The target is the enamine deaminase RidA from Streptomycetaceae.

Target sequence: MSRELIVRGKVPGYRYSPGVVVGDTAYLAGHFGVDGEGKLVADDVAGQGRRALENMGATLAAAGMRLGDVVSMRVWLTTYDDMPAFDAVYGEFFATDPPARTAFMVQRLPLGAAVELDAIAVRDSAEVKARLA

Starting antibody Fv, with each chain numbered sequentially: VH: DVQLQESGPSLVKPSQTLSLTCSVTGDDIAYDRYSWIRKFPGNRLEYMGFVFPKDNTLYNPSLKSRISITRDTSKNQYYLDLNSVTTEDTATYYCANRSMQYWGQGTLVTVSA VL: DIVLTQSPATLSVTPGNSVSLSCRASQSISILLHWYQQKSHESPRLLIKYATILQSGIPSRFSGSGSGTDFTLSINSVETEDFGMYFCQQNHDGKRTFGGGTKLEIK

Computed backbone of the complex, before any changes:
């Protein structure tokens, strides 16, 4: 089984792929709230989180996927006090039937960012088949 | 505890550059976001901009052509330069950290001929 | 720019009574509104973060409510040390703006 590399949004000079697709599964690198020049667009978690999710959506679109195909999300924060604001923004993108999510705190993030996101997405997985109990 | 202290001249002439220093203790400015805010007579507050690690900056568009925020991580200080000042730049200037939780005491700068 | 309108501009109150201060945004800002207190000759002090989250060291008589465009700071049983200026501040789109302030003064 071969891989497809998502190269859109790559920061030049660093050894990583923004995403790697094997079969129907995309493995995404960390995403930040940055513009096309890699500059953070806001000083706080809300603006950064919104743009990070938009950037993740653009990464997925390059592989013919969308945010609705995300099945697992990881959220890196530098203070847990930021969680309510991040979650408000997150809800703009994942209002119903959200993916699995792990959130935790790290001492520092690249760029001095307030949030970093990565995800695993599965092609055409957005429809909920069952709710198991 | 993070503590911030503004320093610089209290009087600047019109058309000159206003230059202020923020000295930080209790945090390493190499790894956090620091900003400048000013309060005009009449109690109006204006966010001026901030600097990120690796000297990445974002400025209030109303100040974009006149403002520069820089830092010296070896001194744990960051700086405000505001060019071509007028009497309308008379204000109390504050430095603050990331979410504006910790503020300096403020320094009044008067722009007068 | 997102404009924050605070009302009233001045609020006179007898200590022991309760007050509510209003901040209205020109567009929805979700919960991304903060409240600051500034007493004479002091720096602003963060009271409430994200509309409702009381900050450490702030008396429990302070509380915040609201989302979207309408926000309220409430002070239950005002004390003499509460007099001063109150500002709301938003950070919805990465460009922070402040309200014009409400002065809380003794009646």
């Amino acid at each position: 089984m071969s891989r497809e590399l998502i190269v859109r949004g790559k920061v030049p000079g660093y050894r990583y792929s923004p995403g790697v697709v094997v079969g129907d599964t995309a493995y995404l690198a960390g995403h930040f709230g940055v513009d096309g020049e890699g500059k953070l667009v806001a000083d706080d978690v809300a603006g950064q989180g919104r743009r990070a999710l938009e950037n993740m959506g653009a990464t997925l679109a390059a592989a013919g996927m969308r945010l609705g195909d995300v099945v697992s999300m990881r959220v890196w924060l530098t203070t847990y006090d930021d969680m309510p604001a991040f979650d408000a923004v997150y809800g703009e993108f994942f209002a119903t039937d959200p993916p699995a999510r792990t959130a935790f705190m790290v001492q520092r993030l690249p760029l001095g960012a307030a949030v970093e996101l990565d995800a695993i997405a599965v092609r055409d997985s957005a429809e909920v088949k069952a709710r198991l109990a | 505890d993070v503590q911030l202290q503004e320093s610089g001249p209290s009087l600047v002439k019109p058309s000159q550059t206003l230059s202020l220093t923020c000295s930080v203790t209790g945090d390493d400015i190499a790894y956090d976001r620091y900003s400048w805010i000013r309060k005009f007579p009449g109690n109006r507050l204006e966010y001026m901009g901030f600097v990120f690690p690796k000297d990445n900056t974002l400025y209030n568009p109303s100040l974009k052509s006149r403002i520069s925020i820089t830092r010296d991580t070896s001194k744990n200080q960051y700086y405000l330069d505001l060019n071509s000042v007028t009497t309308e730049d008379t204000a109390t200037y504050y430095c603050a950290n990331r979410s504006m939780q910790y503020w300096g005491q403020g320094t009044l700068v008067t722009v007068s001929a | 720019d997102i404009v924050l309108t605070q009302s009233p501009a001045t609020l006179s109150v007898t200590p022991g009574n309760s007050v509510s201060l209003s901040c209205r945004a020109s567009q929805s800002i979700s919960i991304l509104l903060h409240w600051y207190q500034q007493k004479s000759h002091e720096s602003p002090r963060l009271l409430i973060k994200y509309a409702t989250i009381l900050q450490s060291g702030i008396p429990s008589r302070f509380s915040g409510s609201g989302s979207g465009t309408d926000f309220t700071l409430s002070i239950n049983s005002v004390e003499t040390e509460d007099f001063g200026m109150y500002f709301c501040q938003q950070n919805h789109d990465g460009k922070r703006t402040f309200g014009g302030g409400t002065k809380l003064e003794i009646k």

All structures here are computed, and every effect on binding is a prediction drawn from them, not a measurement.

## Step 1: Heavy-chain 98

What happens when heavy-chain Arg98, in CDR-H3, is mutated to His?

Prediction: The mutation is expected to enhance affinity, and the variant becomes the running best. Arg98 only grazes the target's Asp43 and Thr78, and His98 makes no lasting contact. Any benefit therefore seems indirect: among several gains and losses elsewhere, heavy-chain Asp27 forms a salt bridge with target Arg108, and light-chain Tyr50 reaches target Asp81.

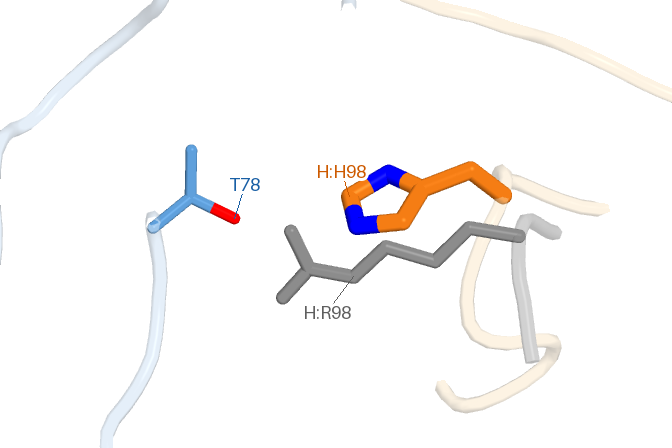
Heavy-chain Arg98 to His near target Thr78, with the old side chain gray, the new one orange and target residues blue. Only one of the repeated predictions is pictured each time, with dashes for its possible hydrogen bonds; the text counts only contacts that most of the models share.

## Step 2: Heavy-chain 58 and light-chain 50

How does the running best respond to heavy-chain Leu58 to Val together with light-chain Tyr50 to Gly?

Prediction: The pair is predicted to impair binding severely and is dropped. Leu58, in CDR-H2, rests against target Val41 and Ala42. Tyr50, in CDR-L2, lies against target Asp81, Asp82 and Ala85 and hydrogen-bonds to Asp82. The variant yields no reliable model of the complex. Both mutations remove contact surface, so either could be responsible.

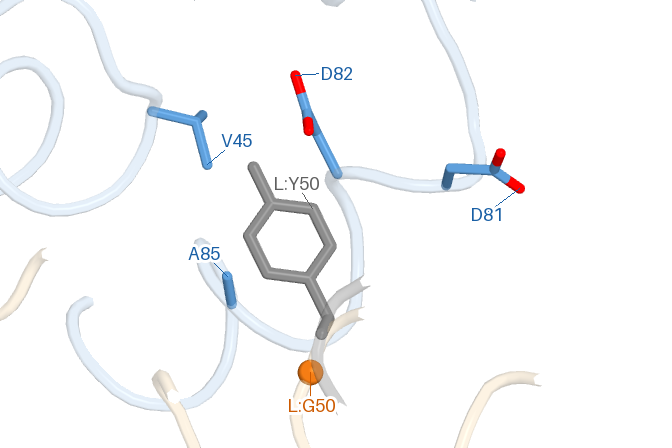
Light-chain Tyr50 to Gly, with target Val45, Asp81, Asp82 and Ala85.

## Step 3: Heavy-chain 99, light-chain 32 and 91

What follows from combining heavy-chain Ser99 to Asp, light-chain Leu32 to Phe and light-chain Asn91 to Ser?

Prediction: The combination is expected to hurt badly, so the running best stands. Beforehand, Ser99 has no stable contact, Leu32 touches target Ala46 and Asn91 touches target Asp44. Afterward, the antibody cannot be placed with confidence. Phe32 may crowd Ala46, or Asp99 may be repelled by this acidic surface, but the effects cannot be separated.

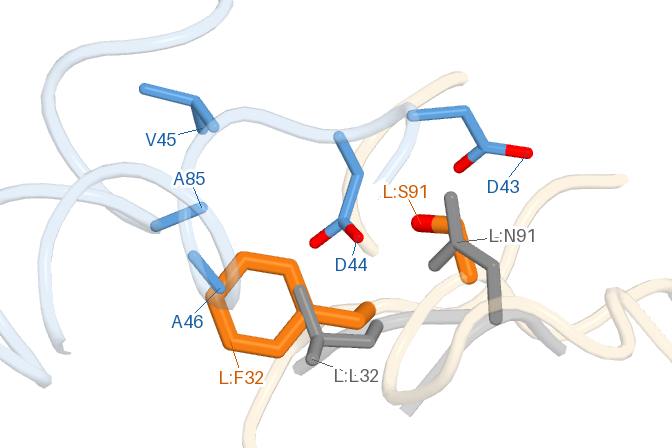
Light-chain Leu32 to Phe and Asn91 to Ser, overlaid on the earlier design's pose, with target Asp43, Asp44, Val45, Ala46 and Ala85.

## Step 4: Light-chain 91 and 92

What is the effect of light-chain Asn91 to Ser paired with His92 to Lys, both in CDR-L3?

Prediction: This pair is predicted to be advantageous and is carried forward. Where Asn91 simply lies against target Asp44, Ser91 also hydrogen-bonds to it. Light-chain Tyr50 now touches and hydrogen-bonds to Asp44 too, and light-chain Arg96 settles against target Asp43. A small hydroxyl side chain plausibly serves the carboxylate while leaving room for Tyr50. Neither His92 nor Lys92 holds a contact, but the added positive charge may suit the acidic patch, so the credit cannot go to Ser91 alone.

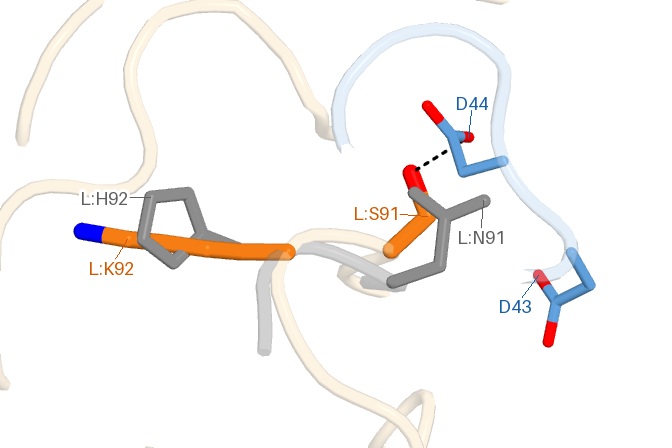
Light-chain Asn91 to Ser and His92 to Lys, with target Asp43 and Asp44.

## Step 5: Heavy-chain 34, 98 and 100

How does the design fare with heavy-chain Tyr34 to Trp, His98 to Arg and Met100 to Phe?

Prediction: Together they are predicted to improve binding, giving a new running best. Unlike His98, the restored Arg98 reaches target Thr78, touching it and forming a hydrogen bond. Positions 34 and 100 make no steady contact before or after. Since His is favored over Arg in step 1, the value of Arg probably depends on its surroundings, and the new aromatic residues may help position it. The gain comes despite lost hydrogen bonds from heavy-chain Tyr47 to target Asp43 and from light-chain Tyr50 to target Asp82.

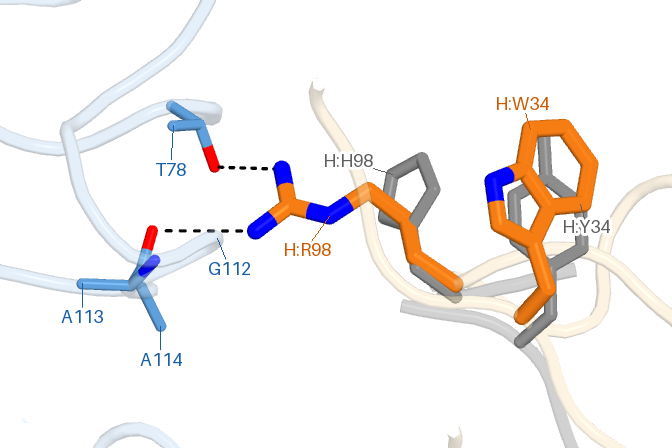
Heavy-chain His98 to Arg and Tyr34 to Trp, with target Thr78, Gly112, Ala113 and Ala114.

## Step 6: Heavy-chain 58

What does heavy-chain Leu58 to Phe do?

Prediction: It is expected to reduce affinity sharply, and Leu stays. Leu58 covers target Val41, Ala42 and Asp43, and Phe58 extends that coverage to Leu40. However, light-chain Tyr50 and Ser91 both lose their packing against target Asp44. The larger ring may shift how this target loop sits, gaining contact at one end at the expense of the other.

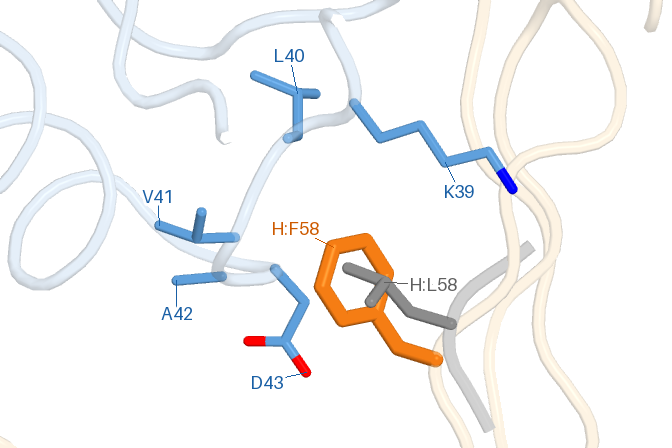
Heavy-chain Leu58 to Phe, with target Lys39, Leu40, Val41, Ala42 and Asp43.

## Step 7: Light-chain 91

What results from mutating light-chain Ser91 to Arg?

Prediction: The mutation is predicted to be highly damaging and is not kept. Arg91 replaces the serine's hydrogen bond to target Asp44 with salt bridges to Asp43 and Asp44, which looks attractive in isolation. Yet light-chain Tyr50 loses its hold on Asp44 and its contact with target Asp81. The long side chain likely disturbs an arrangement worth more than the new charge pairing.

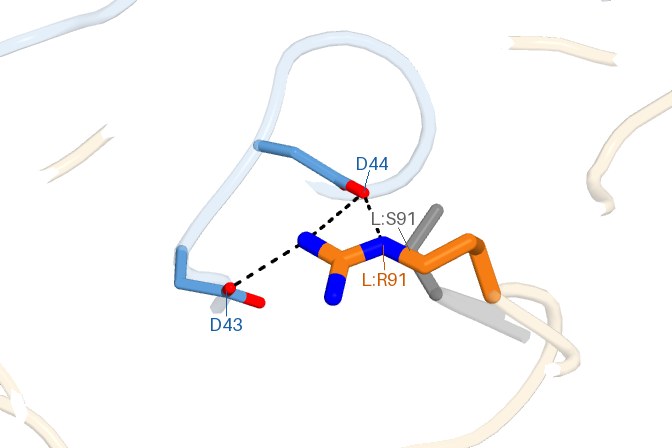
Light-chain Ser91 to Arg, with target Asp43 and Asp44.

## Step 8: Light-chain 50

How does light-chain Tyr50 to Val affect the complex?

Prediction: A steep loss of affinity is expected, and Tyr is retained. In the running best, Tyr50 hydrogen-bonds to target Asp44 and also lies against Asp81, Asp82 and Ala85, linking the target's loop to its helix. With Val, no dependable binding mode emerges. A short, nonpolar side chain presumably can neither span that distance nor satisfy the carboxylate.

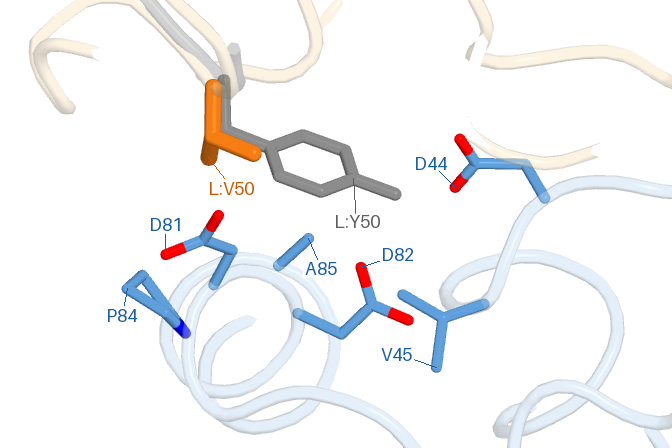
Light-chain Tyr50 to Val, overlaid on the earlier design's pose, with target Asp44, Val45, Asp81, Asp82, Pro84 and Ala85.

## Step 9: Heavy-chain 31, light-chain 50 and 53

What comes of heavy-chain Tyr31 to Ser with light-chain Tyr50 to Phe and Ile53 to Pro?

Prediction: These mutations are predicted to impair binding greatly and are discarded. Ser31 gives up the ring that lies against target Arg108, and Phe50 lacks the hydroxyl that bonds to target Asp44. Pro53 replaces a side chain touching target Asp81 and Pro84 and may also distort CDR-L2. The modelled complex is too uncertain to show which loss matters most.

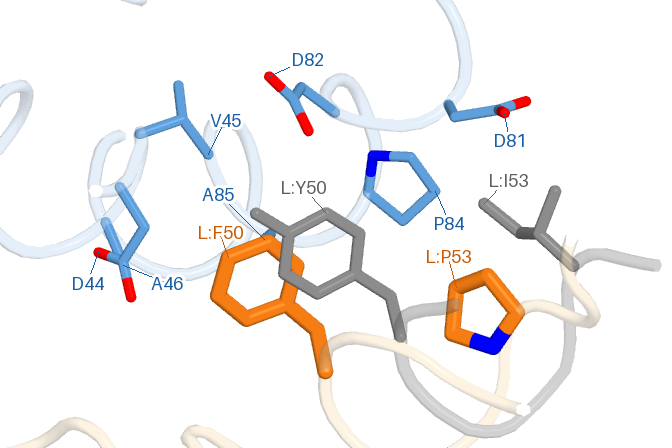
Light-chain Tyr50 to Phe and Ile53 to Pro, with target Asp44, Val45, Ala46, Asp81, Asp82, Pro84 and Ala85.

## Step 10: Light-chain 91

What if light-chain Ser91 is mutated to Tyr?

Prediction: Tyr is expected to hurt considerably, leaving the running best unchanged. It still touches target Asp44 but lacks the serine's hydrogen bond. Light-chain Tyr50 leaves Asp44 and bonds to target Asp82, while light-chain Arg96 loses its packing on target Asp43. A hydroxyl is apparently not enough when it sits at the end of a bulky ring.

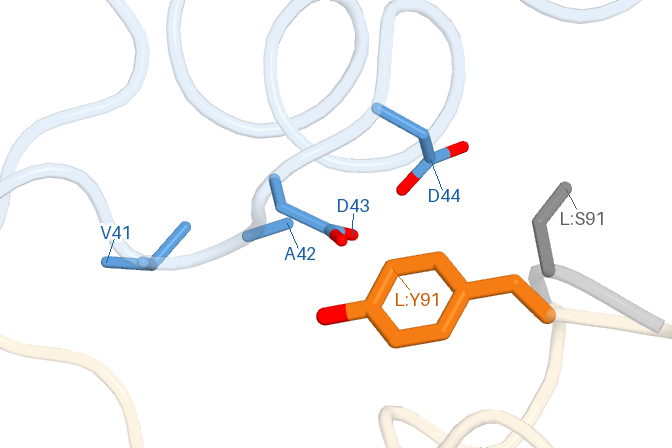
Light-chain Ser91 to Tyr, with target Val41, Ala42, Asp43 and Asp44.

## Step 11: Heavy-chain 31 and light-chain 96

What is the outcome of heavy-chain Tyr31 to Phe plus light-chain Arg96 to Gly?

Prediction: The pair is predicted to be very damaging and is set aside. Phe31 lies against target Arg108 as Tyr31 does. Gly96, by contrast, forfeits the arginine's salt bridge and packing with target Asp43, and light-chain Tyr50 lets go of target Asp44. Losing Arg96 is the likelier cause, although neither mutation is tested alone.

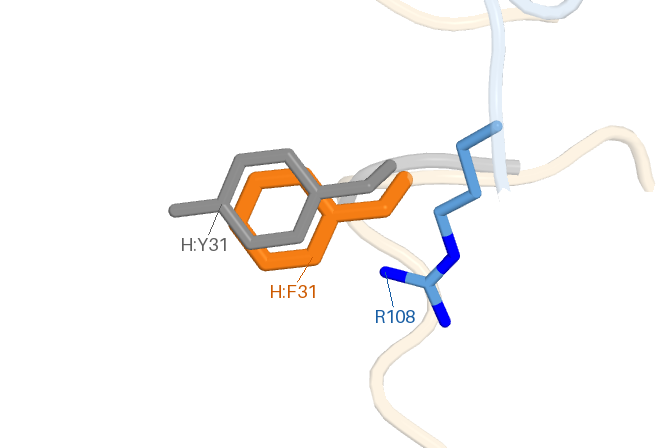
Heavy-chain Tyr31 to Phe, with target Arg108.

## Step 12: Light-chain 91

How does the design respond to light-chain Ser91 to Gly?

Prediction: Gly is expected to reduce affinity greatly, so Ser remains. Without a side chain, the residue loses its hydrogen bond and only brushes target Asp44. Light-chain Tyr50 again switches from Asp44 to target Asp82, and light-chain Lys49 moves its salt bridge from Asp82 to target Asp81. Small size alone seems insufficient: Arg, Tyr and Gly all break the shared hold of Ser91 and Tyr50 on Asp44.

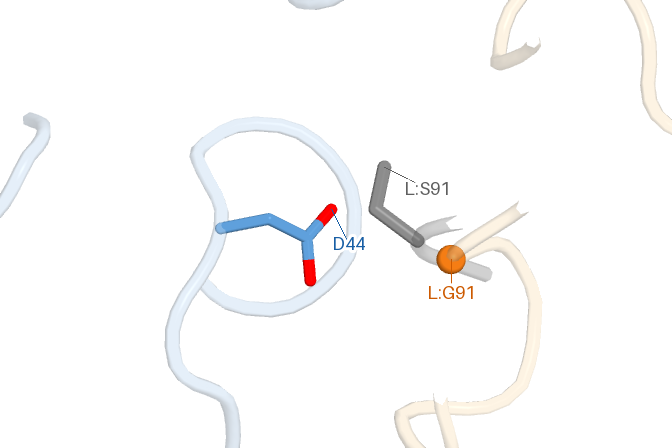
Light-chain Ser91 to Gly, with target Asp44.

## Step 13: Light-chain 50

What does light-chain Tyr50 to Phe do on its own?

Prediction: It is predicted to impair binding strongly and is not adopted. The ring stays against target Asp82 and Ala85 and picks up Val45, but it loses Asp81 and all contact with Asp44. Light-chain Ser91 also stops packing on Asp44, and new heavy-chain hydrogen bonds do not compensate. Because Phe differs from Tyr only by the hydroxyl, that group appears central to this part of the interface.

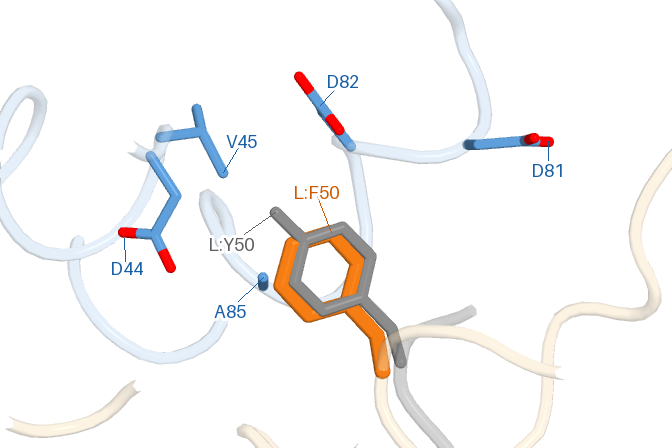
Light-chain Tyr50 to Phe, with target Asp44, Val45, Asp81, Asp82 and Ala85.

## Step 14: Heavy-chain 58

What happens with heavy-chain Leu58 to Thr?

Prediction: This mutation is expected to hurt substantially, and Leu is kept. Thr58 gives up the leucine's packing along target Val41, Ala42 and Asp43, only skimming Leu40 and Asp43. It is probably too short and polar for this stretch. Given that Phe also fares poorly, the site seems to call for a hydrophobic side chain of intermediate size.

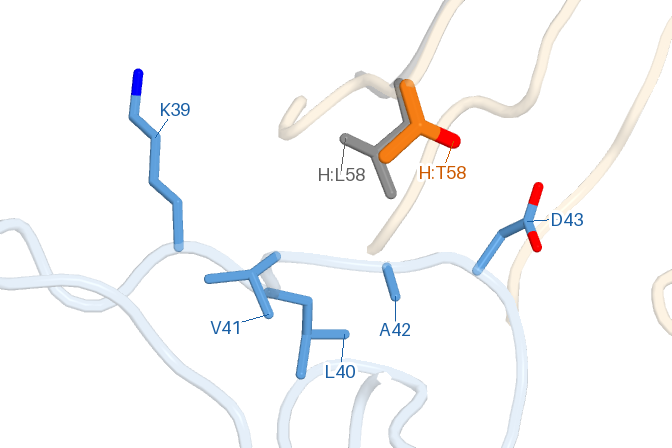
Heavy-chain Leu58 to Thr, with target Lys39, Leu40, Val41, Ala42 and Asp43.

## What this target wants

The best design overall comes from step 5, with a confidently modelled interface and predicted binding far better than the start. It carries heavy-chain Tyr34 to Trp and Met100 to Phe, plus light-chain Asn91 to Ser and His92 to Lys. Heavy-chain position 98 is back to its original Arg.

Final sequence: VH: DVQLQESGPSLVKPSQTLSLTCSVTGDDIAYDRWSWIRKFPGNRLEYMGFVFPKDNTLYNPSLKSRISITRDTSKNQYYLDLNSVTTEDTATYYCANRSFQYWGQGTLVTVSA VL: DIVLTQSPATLSVTPGNSVSLSCRASQSISILLHWYQQKSHESPRLLIKYATILQSGIPSRFSGSGSGTDFTLSINSVETEDFGMYFCQQSKDGKRTFGGGTKLEIK

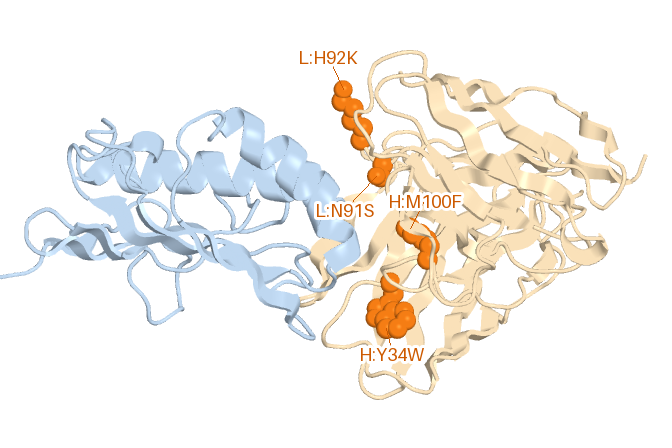
The final complex, with the target pale blue, the binder pale orange and the side chains that differ from the start as orange spheres.

The predictions favor a precise fit around target Asp43 and Asp44. Asp44 is best served by hydrogen bonds from a small light-chain Ser91 and from light-chain Tyr50, whose ring also reaches the helix bearing target Asp81 to Ala85. Asp43 pairs with the positive charge of light-chain Arg96, while heavy-chain Leu58 supplies medium-sized hydrophobic packing along target Val41 to Asp43.

Other contacts surround this core, though most are not tested individually. Heavy-chain Asp27 and Tyr31 offer target Arg108 a negative charge and an aromatic ring, and heavy-chain Arg98 bonds to target Thr78. Light-chain Lys49 and Gln55 meet target Asp82 and Asp81, while light-chain Ile31, Leu32 and Ile53 pack against the target's helices.

The predictions argue against removing the ring or hydroxyl of light-chain Tyr50, placing a bulky residue or Gly at light-chain 91, swapping heavy-chain Leu58 for a larger or a small polar residue and, less certainly, losing light-chain Arg96. Even an extra salt bridge or broader packing is disfavored here when it disrupts the hold on target Asp44.